Reshaping a minibinder against a glycerophosphodiester phosphodiesterase family protein

A phenylalanine closes the target chain, and in the starting model its ring lies against side chains from two of the binder's strands. The target is a glycerophosphodiester phosphodiesterase family protein from Actinomycetes, possibly just one domain of it, and the binder is an 81-residue minibinder. Nothing here rests on binding measurements: every structure and outcome is computed.

Target sequence: MPARPRPLGPVLAFAHRGGAAHPDLLGLENTLAAFQHAWDLGYTHLETDVHATADGVLLAFHDAVLDRVTDRTGRVGRTPYDVVRQARVGGREPVPTFAALLHALPGATFNVDLKSARAGALLADLLDAEQAWDRVLVGSF

Starting binder: MRIEWFLDNEDGFRAEVTVYTEEDIREEMEEIAEEFNARVKTLFTPRGKIGGYTLVPREPLSEEEAEKQAEEIVKRIKEVL

Predicted complex (target, then binder):
Amino acid sequence: MPARPRPLGPVLAFAHRGGAAHPDLLGLENTLAAFQHAWDLGYTHLETDVHATADGVLLAFHDAVLDRVTDRTGRVGRTPYDVVRQARVGGREPVPTFAALLHALPGATFNVDLKSARAGALLADLLDAEQAWDRVLVGSF
Amino acid sequence: MRIEWFLDNEDGFRAEVTVYTEEDIREEMEEIAEEFNARVKTLFTPRGKIGGYTLVPREPLSEEEAEKQAEEIVKRIKEVL
């Protein structure tokens, strides 16, 4: 099932989880490879989801468990980062930390879906430490 | 002002349309959202300033119908703004 990021000039489509449904990126949602691809296509606003590991490392990741998109199992919030960093999305790509995305794509604005209050607090701390307030938008209904 | 959209394809297709703006147009966006049976997600900077609005349809559609809905939503936003 393809997701279709679609620019409409002056309207820009942004890549949901880095354009995960694109044929070349199938199974690589929320990876740096997927976000880099979206950036190379001209998307300046990149949508992602964030979760925190057991020891408080903020990741770009949608599910509460590793099982669907990686070669590992278990709850992200109960898994230390040293274990998560060994997991491979689509059998190929690491799960990126959110900090790594900020650094790798310095021109990008991230539209962040917060999956927990803990992830929100960790994001605030990271943005303070990085002086990166202008790099993020957070949605609320 | 930028208007962007994306088809979310988890359970059918939803055309999530975002307006990036600092203006307080929540009332206008809510009126449009009601026309399309959608919810409004307000986007904030970490300092609490408005950064935009996303319309999230409550019901998924076929891919073709969702694309047409996205175009209709964009048109309505441009008429209001």
């Amino acid at each position: 099932m393809p997701a279709r990021p679609r620019p409409l000039g002056p309207v820009l489509a942004f890549a949901h989880r880095g354009g995960a449904a694109h044929p070349d990126l199938l199974g690589l949602e929320n990876t740096l490879a997927a976000f880099q691809h979206a950036w190379d296509l001209g998307y300046t606003h990149l949508e992602t989801d964030v979760h925190a590991t057991a020891d408080g490392v903020l990741l770009a990741f949608h599910d509460a468990v590793l099982d669907r998109v990686t070669d590992r199992t278990g709850r992200v919030g109960r898994t230390p980062y040293d274990v998560v960093r060994q997991a491979r999305v689509g059998g190929r790509e690491p799960v990126p930390t959110f900090a790594a995305l900020l650094h790798a794509l310095p021109g990008a604005t991230f539209n962040v879906d917060l999956k927990s209050a803990r992830a929100g607090a960790l994001l605030a701390d990271l943005l303070d430490a990085e002086q990166a307030w202008d790099r993020v938008l957070v949605g609320s209904f | 002002m930028r208007i962007e959209w994306f088809l979310d394809n988890e359970d059918g297709f939803r055309a999530e349309v975002t307006v990036y703006t600092e203006e307080d147009i929540r009332e206008e966006m809510e009126e449009i959202a009601e026309e399309f049976n959608a919810r409004v997600k307000t986007l904030f900077t970490p300092r609490g300033k408005i950064g935009g609005y996303t319309l999230v349809p409550r019901e998924p559609l076929s891919e073709e119908e969702a694309e047409k809905q996205a175009e209709e939503i964009v048109k309505r936003i441009k008429e209001v703004l």

At the start, the binder's third strand pairs with a target strand, Thr42 and Phe44 making backbone hydrogen bonds to target Ser140 and Val138, respectively. Binder Tyr20 and Leu43 both rest on target Leu137. Each trial makes one substitution in the running best, initially this design.

Trial 1. What happens when binder Val40, in the third strand, changes to Gly? Result: predicted binding is about the same, and Val40 stays. Valine only grazes target Ser140 and Phe141, and glycine has no stable contact. As the binder shifts, its Val56 leaves target Phe141, while its Arg2 and Glu4 gain hydrogen bonds to the target backbone. These changes may offset one another.

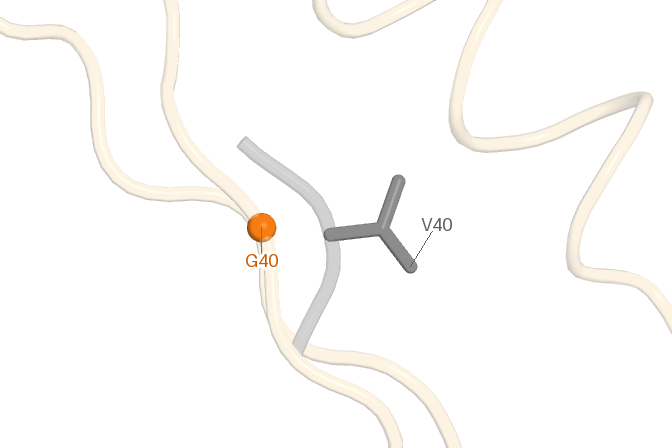
Binder Val40 to Gly, with the old side chain gray and the new residue orange; target residues, blue in close-ups, are too distant to be drawn here. These views use one predicted model apiece and draw its polar contacts as dashes; the text follows the consensus of the predictions, so the two can differ.

Trial 2. How does Pro46 to Asp, in a binder loop, fare? Result: it scores about level with the running best and is not kept. Proline lies against target Leu127, Trp133 and Val136, whereas aspartate, in a shifted pose, retains only Trp133. Covering this whole hydrophobic patch apparently adds little.

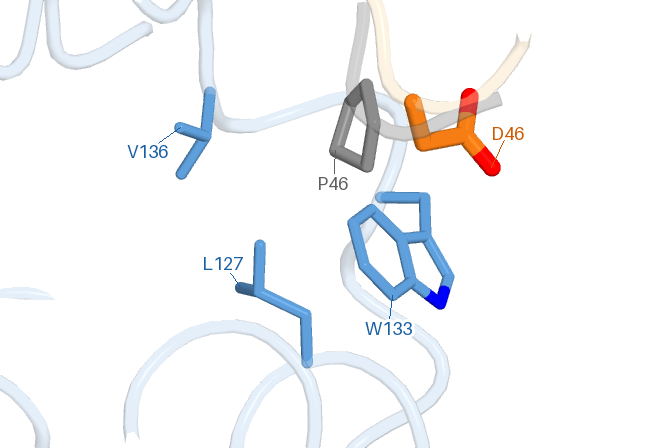
Binder Pro46 to Asp, beside target Leu127, Trp133 and Val136.

Trial 3. What does Phe6 to Ile do in the binder's first strand? Result: there is no clear predicted gain or loss, so Phe6 remains. The pose moves, but isoleucine meets target His16 just as phenylalanine does. That contact does not seem to need an aromatic ring.

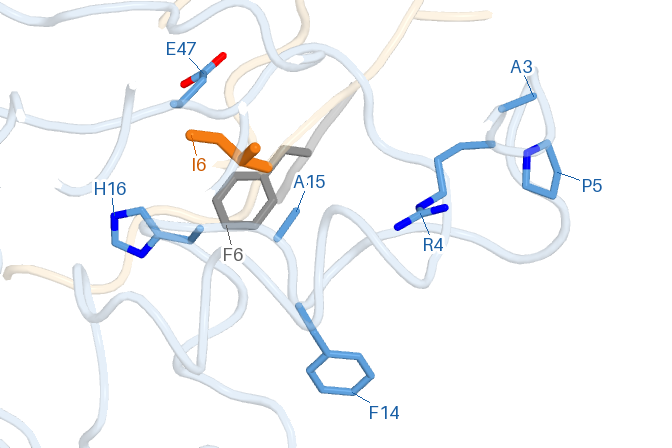
Binder Phe6 to Ile, with target residues including Phe14, His16 and Glu47.

Trial 4. What about Thr18 to Tyr, in the binder's second strand? Result: the substitution is predicted to destabilize the complex and is dropped. Threonine has no lasting contact with the target, while tyrosine reaches target Glu47 and the binder moves. Making room for the ring may cost more than the new contact returns.

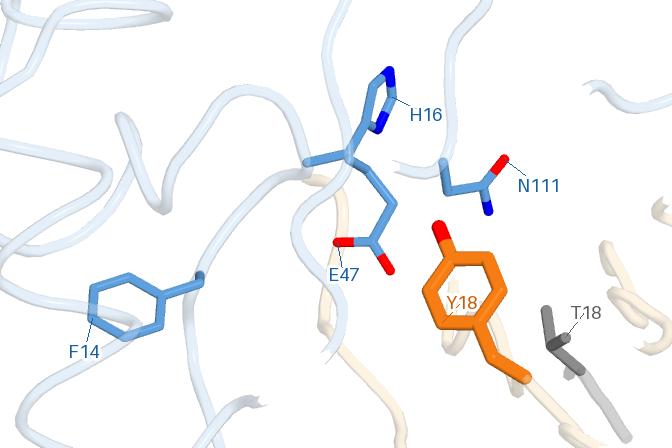
Binder Thr18 to Tyr, with target Phe14, His16, Glu47 and Asn111.

Trial 5. How does the complex respond to Glu4 to Gln, in the binder's first strand? Result: predicted binding is improved, and Gln4 joins the running best. Glutamate only brushes target Val11 and His45. In a shifted pose, glutamine sits against target Tyr43 and hydrogen bonds to the backbone of His45. A neutral side chain may settle here more easily than a charged one, and the gain comes even though binder Glu16 now approaches the like-charged target Glu47.

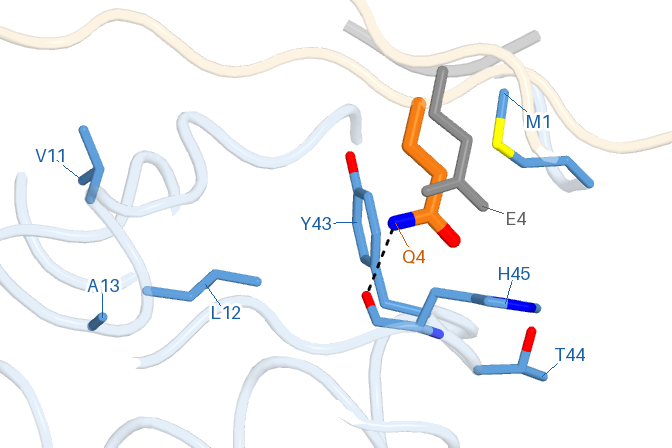
Binder Glu4 to Gln, with target residues including Val11, Tyr43 and His45.

Trial 6. What follows from Arg2 to Tyr, near the start of the same binder strand? Result: predicted binding is essentially unchanged, and the substitution is set aside. Arginine touches target Thr44 and hydrogen bonds to it, while tyrosine lies against target Pro7 and His45 instead. The binder shifts and its Glu16 moves away from target Glu47, but the exchange appears to be an even one.

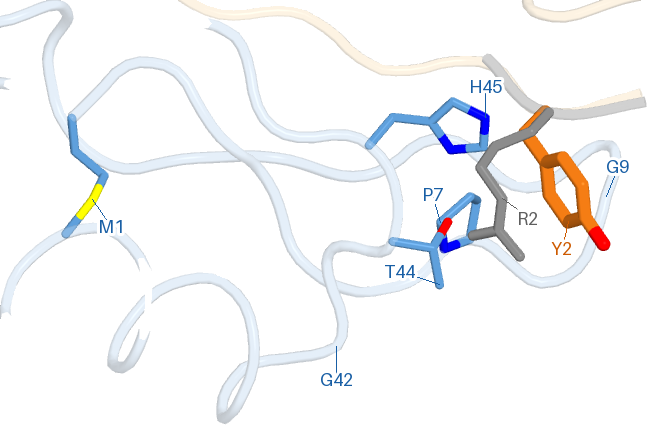
Binder Arg2 to Tyr, with target residues including Pro7, Thr44 and His45.

Trial 7. What is the effect of Gly51 to Ile, in the binder's fourth strand? Result: the predicted loss is large, so Gly51 stays. Glycine makes only faint contact with target Leu137. Isoleucine presses on it, the pose changes, and binder Leu43 loses its own contact with that leucine. Although the pairing is hydrophobic, the branched side chain probably crowds a spot where glycine leaves room.

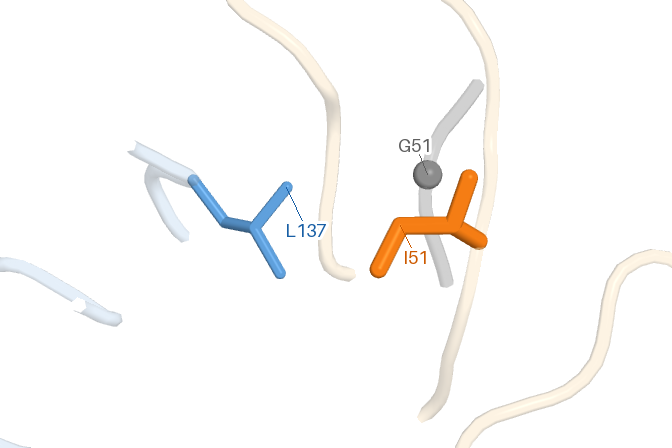
Binder Gly51 to Ile, beside target Leu137.

Trial 8. How does Arg2 to Glu, a charge reversal in the binder's first strand, turn out? Result: it is computed to be favorable, and the running best now carries Glu2 alongside Gln4. Like arginine, glutamate hydrogen bonds to target Thr44, but it also bonds to the backbone of Thr44 and His45 and rests against Tyr43. A carboxylate is well suited to accepting hydrogen bonds from backbone NH groups. Since tyrosine also removes the positive charge without benefit, these new bonds are the likelier explanation.

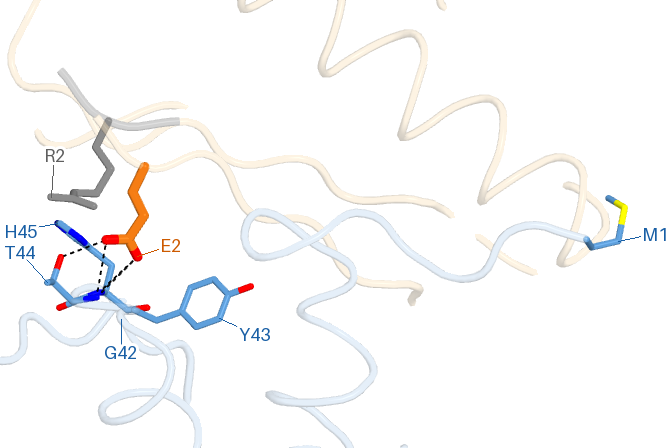
Binder Arg2 to Glu, with target residues including Tyr43, Thr44 and His45.

Trial 9. What comes of Tyr20 to Val, in the binder's second strand? Result: it scores far below the running best and is discarded. Tyrosine at this stage spans target His45, Asn111 and Leu137 and hydrogen bonds to Asn111. Valine reaches only His45. In the altered pose binder Trp5 meets target Leu8, but binder Glu2 loses its bond to the backbone of target Thr44. Valine seems too short to bridge these target strands, and it has no polar tip.

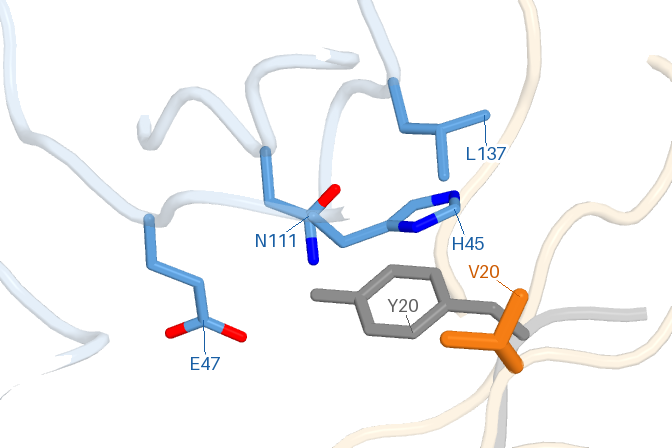
Binder Tyr20 to Val, with target His45, Glu47, Asn111 and Leu137.

Trial 10. What happens with Phe44 to Val, in the binder's third strand? Result: the substitution is computed to be about neutral, and Phe44 is retained. Contact with target Ser140 goes, the backbone hydrogen bond with target Val138 survives, and binder Arg47 picks up target Trp133. This position probably works mainly through its backbone, and valine is comfortable in a strand.

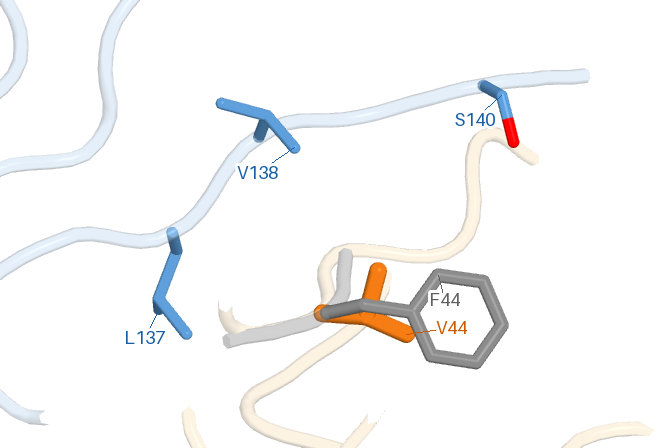
Binder Phe44 to Val, with target Leu137, Val138 and Ser140.

Trial 11. How does Gln4 to Ser, in the binder's first strand, compare? Result: predicted binding holds steady, and Gln4 stays. Serine still touches target Tyr43 but lacks the hydrogen bond to the His45 backbone, while binder Glu2 gains packing against that histidine. The earlier gain at position 4 may therefore owe more to removing glutamate's charge than to glutamine's hydrogen bond.

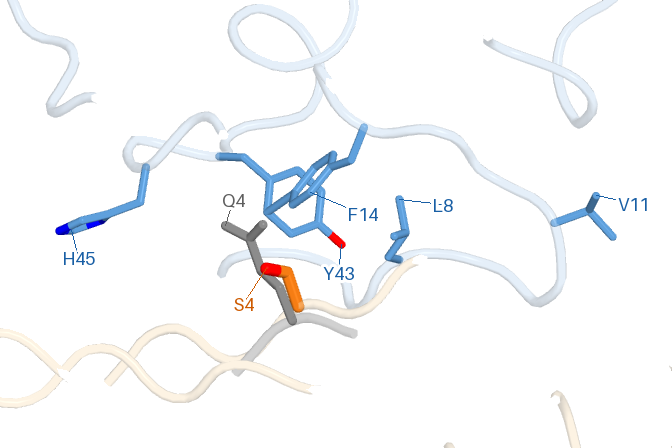
Binder Gln4 to Ser, with target residues including Tyr43 and His45.

Trial 12. What does Thr18 to Asn do in the binder's second strand? Result: it scores about the same as the running best and is not adopted. Where threonine has no consistent partner, asparagine just skims target Asn111, and elsewhere binder Arg47 meets target Trp133. Taken with the tyrosine trial, this suggests that position 18 accommodates modest polar side chains more readily than bulk.

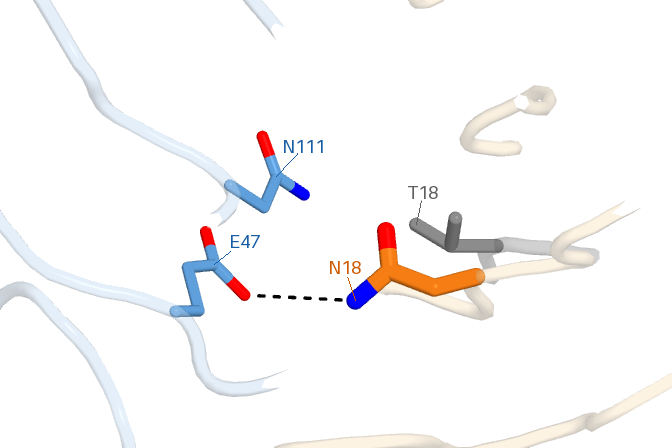
Binder Thr18 to Asn, with target Glu47 and Asn111.

Trial 13. What if Phe6, in the binder's first strand, changes to Gly? Result: little changes in predicted binding, so Phe6 remains. The ring, which by now lies on target Glu47, gives way to glancing contact with target Phe14, Ala15 and His16. The binder resettles: its Ile3 touches target Val11 and forms a backbone hydrogen bond with Leu12, and its Gln4 trades target Tyr43 for Leu12. The new contacts may compensate for the missing ring.

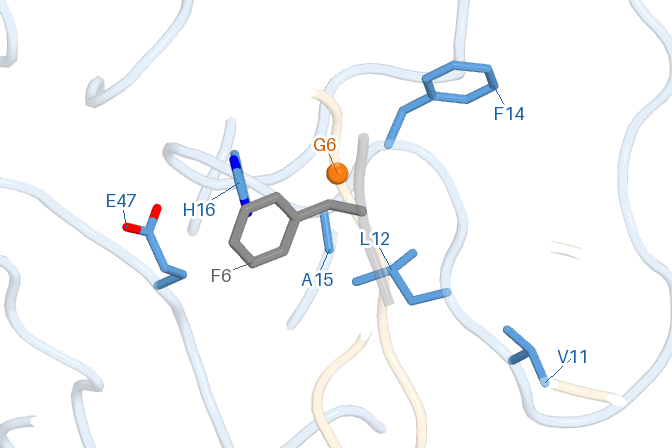
Binder Phe6 to Gly, with target residues including Phe14, Ala15, His16 and Glu47.

Trial 14. How does Trp5 to Phe, in the same binder strand, fare? Result: it is computed to be neither favorable nor unfavorable and is left out. Tryptophan lightly brushes the target loop from Leu8 to Pro10. Phenylalanine settles on target Val11 in a shifted pose, and binder Glu2 adds packing and a hydrogen bond with target His45. The contacts do not explain why these additions bring no gain.

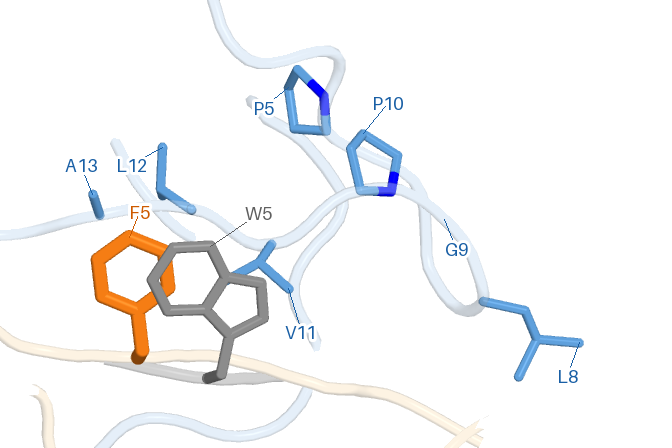
Binder Trp5 to Phe, with target residues including Leu8, Gly9, Pro10 and Val11.

Trial 15. What about Leu7 to Phe, further along the binder's first strand? Result: predicted binding is reduced, and Leu7 stays. Leucine has no regular target contact, and phenylalanine hardly reaches target Phe14 and His16. As the pose shifts, binder Pro46 gains target Val136, but binder Glu2 loses its bond to the target Thr44 backbone and binder Leu43 leaves target Asn111. The cost appears to be indirect.

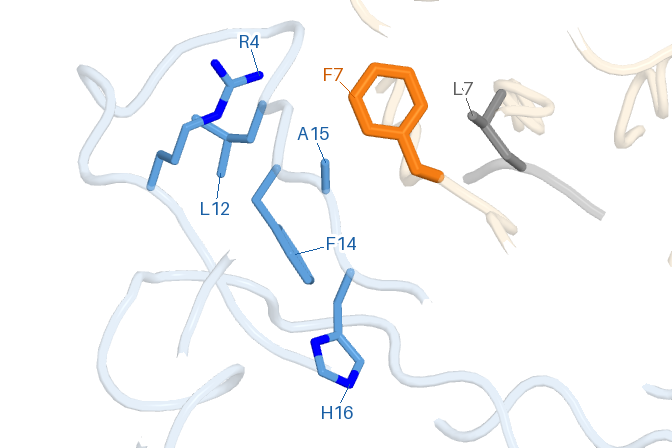
Binder Leu7 to Phe, with target residues including Phe14 and His16.

Trial 16. What is the effect of Leu43 to Phe, in the binder's third strand? Result: it is predicted to destabilize the complex greatly and is rejected. Phenylalanine keeps leucine's contacts with target Asn111 and Leu137 and adds Val138 and Gly139. Binder Glu10 and Lys41 also form salt bridges with target Arg17 and Asp113, respectively. However, binder Glu2 loses its bond to the target Thr44 backbone, and binder Phe44 parts from target Ser140. The ring may overfill its space, though the contacts alone do not account for so large a loss.

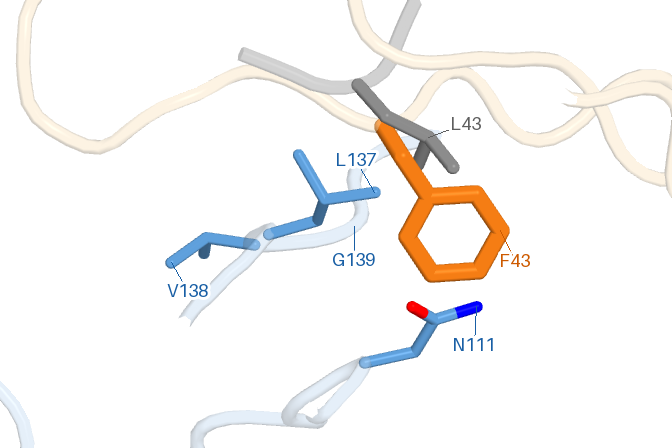
Binder Leu43 to Phe, with target Asn111, Leu137, Val138 and Gly139.

Trial 17. How does the complex respond to Trp5 to Tyr, in the binder's first strand? Result: predicted binding is about unchanged, and Trp5 is kept. Tyrosine exchanges a light touch on target Leu8, Gly9 and Pro10 for firmer contact with Leu12. Binder Asn9 also meets target Arg17, and binder Arg47 meets target Trp133. All three aromatics seem to serve about equally here.

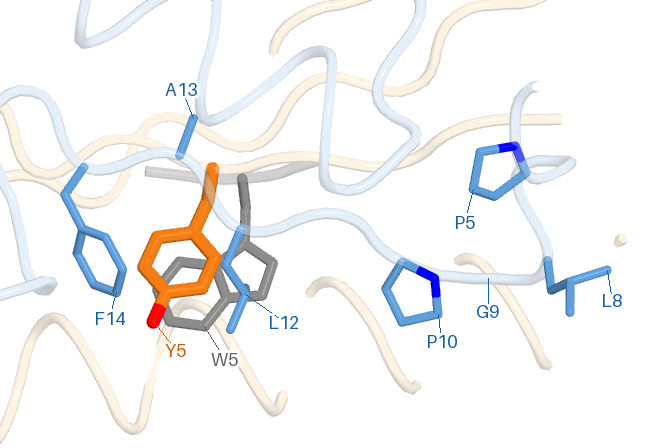
Binder Trp5 to Tyr, with target residues including Leu8, Pro10 and Leu12.

Trial 18. What follows from Ile3 to Ala, also in the binder's first strand? Result: there is a predicted loss, so Ile3 stays. Neither residue contacts the target consistently, yet the pose moves. Binder Glu2 loses a hydrogen bond to target Thr44, and binder Gln4 loses its hold on target Tyr43 and His45, although binder Lys41 gains a salt bridge with target Asp113. Isoleucine favors strand structure and may keep its neighbors in position.

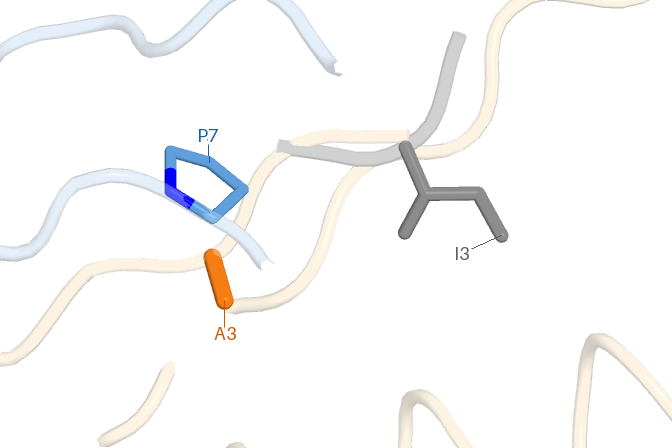
Binder Ile3 to Ala, with the old binder laid onto the new pose and target Pro7 drawn.

The overall best is the design from trial 8, which carries Glu4 to Gln and Arg2 to Glu. It scores far above the starting design, and its interface is predicted with confidence.

Final binder: MEIQWFLDNEDGFRAEVTVYTEEDIREEMEEIAEEFNARVKTLFTPRGKIGGYTLVPREPLSEEEAEKQAEEIVKRIKEVL

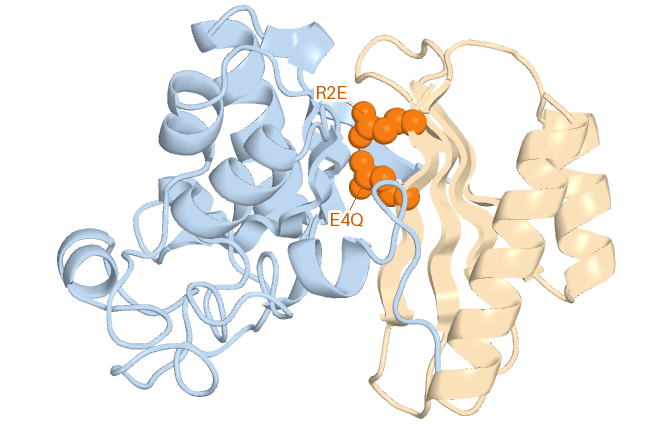
The whole final complex, with the target pale blue, the binder pale orange and the changed side chains, binder Glu2 and Gln4, as orange spheres.

The predictions favor a binder that engages two stretches of this target's backbone. At target Tyr43 to His45, they prefer a hydrogen bond acceptor, glutamate, at binder position 2 and a neutral polar residue, glutamine or serine, at position 4. At target Val138 to Ser140, binder positions 42 and 44 supply strand pairing, with either phenylalanine or valine at 44. Binder Arg39, Lys41 and Val56 flank target Phe141, though no trial substitutes them.

Around target Asn111 and Leu137, the predictions favor a precise fit from the binder: a long aromatic with a polar tip at position 20, a medium aliphatic such as leucine at 43, and glycine at 51. Binder positions 5, 6 and 46 tolerate the alternatives tried. The changes to avoid most are shortening binder Tyr20 and enlarging Leu43 or Gly51, followed by placing rings at positions 7 or 18 and trimming Ile3. For this target, an added contact is no guarantee of improved predicted binding.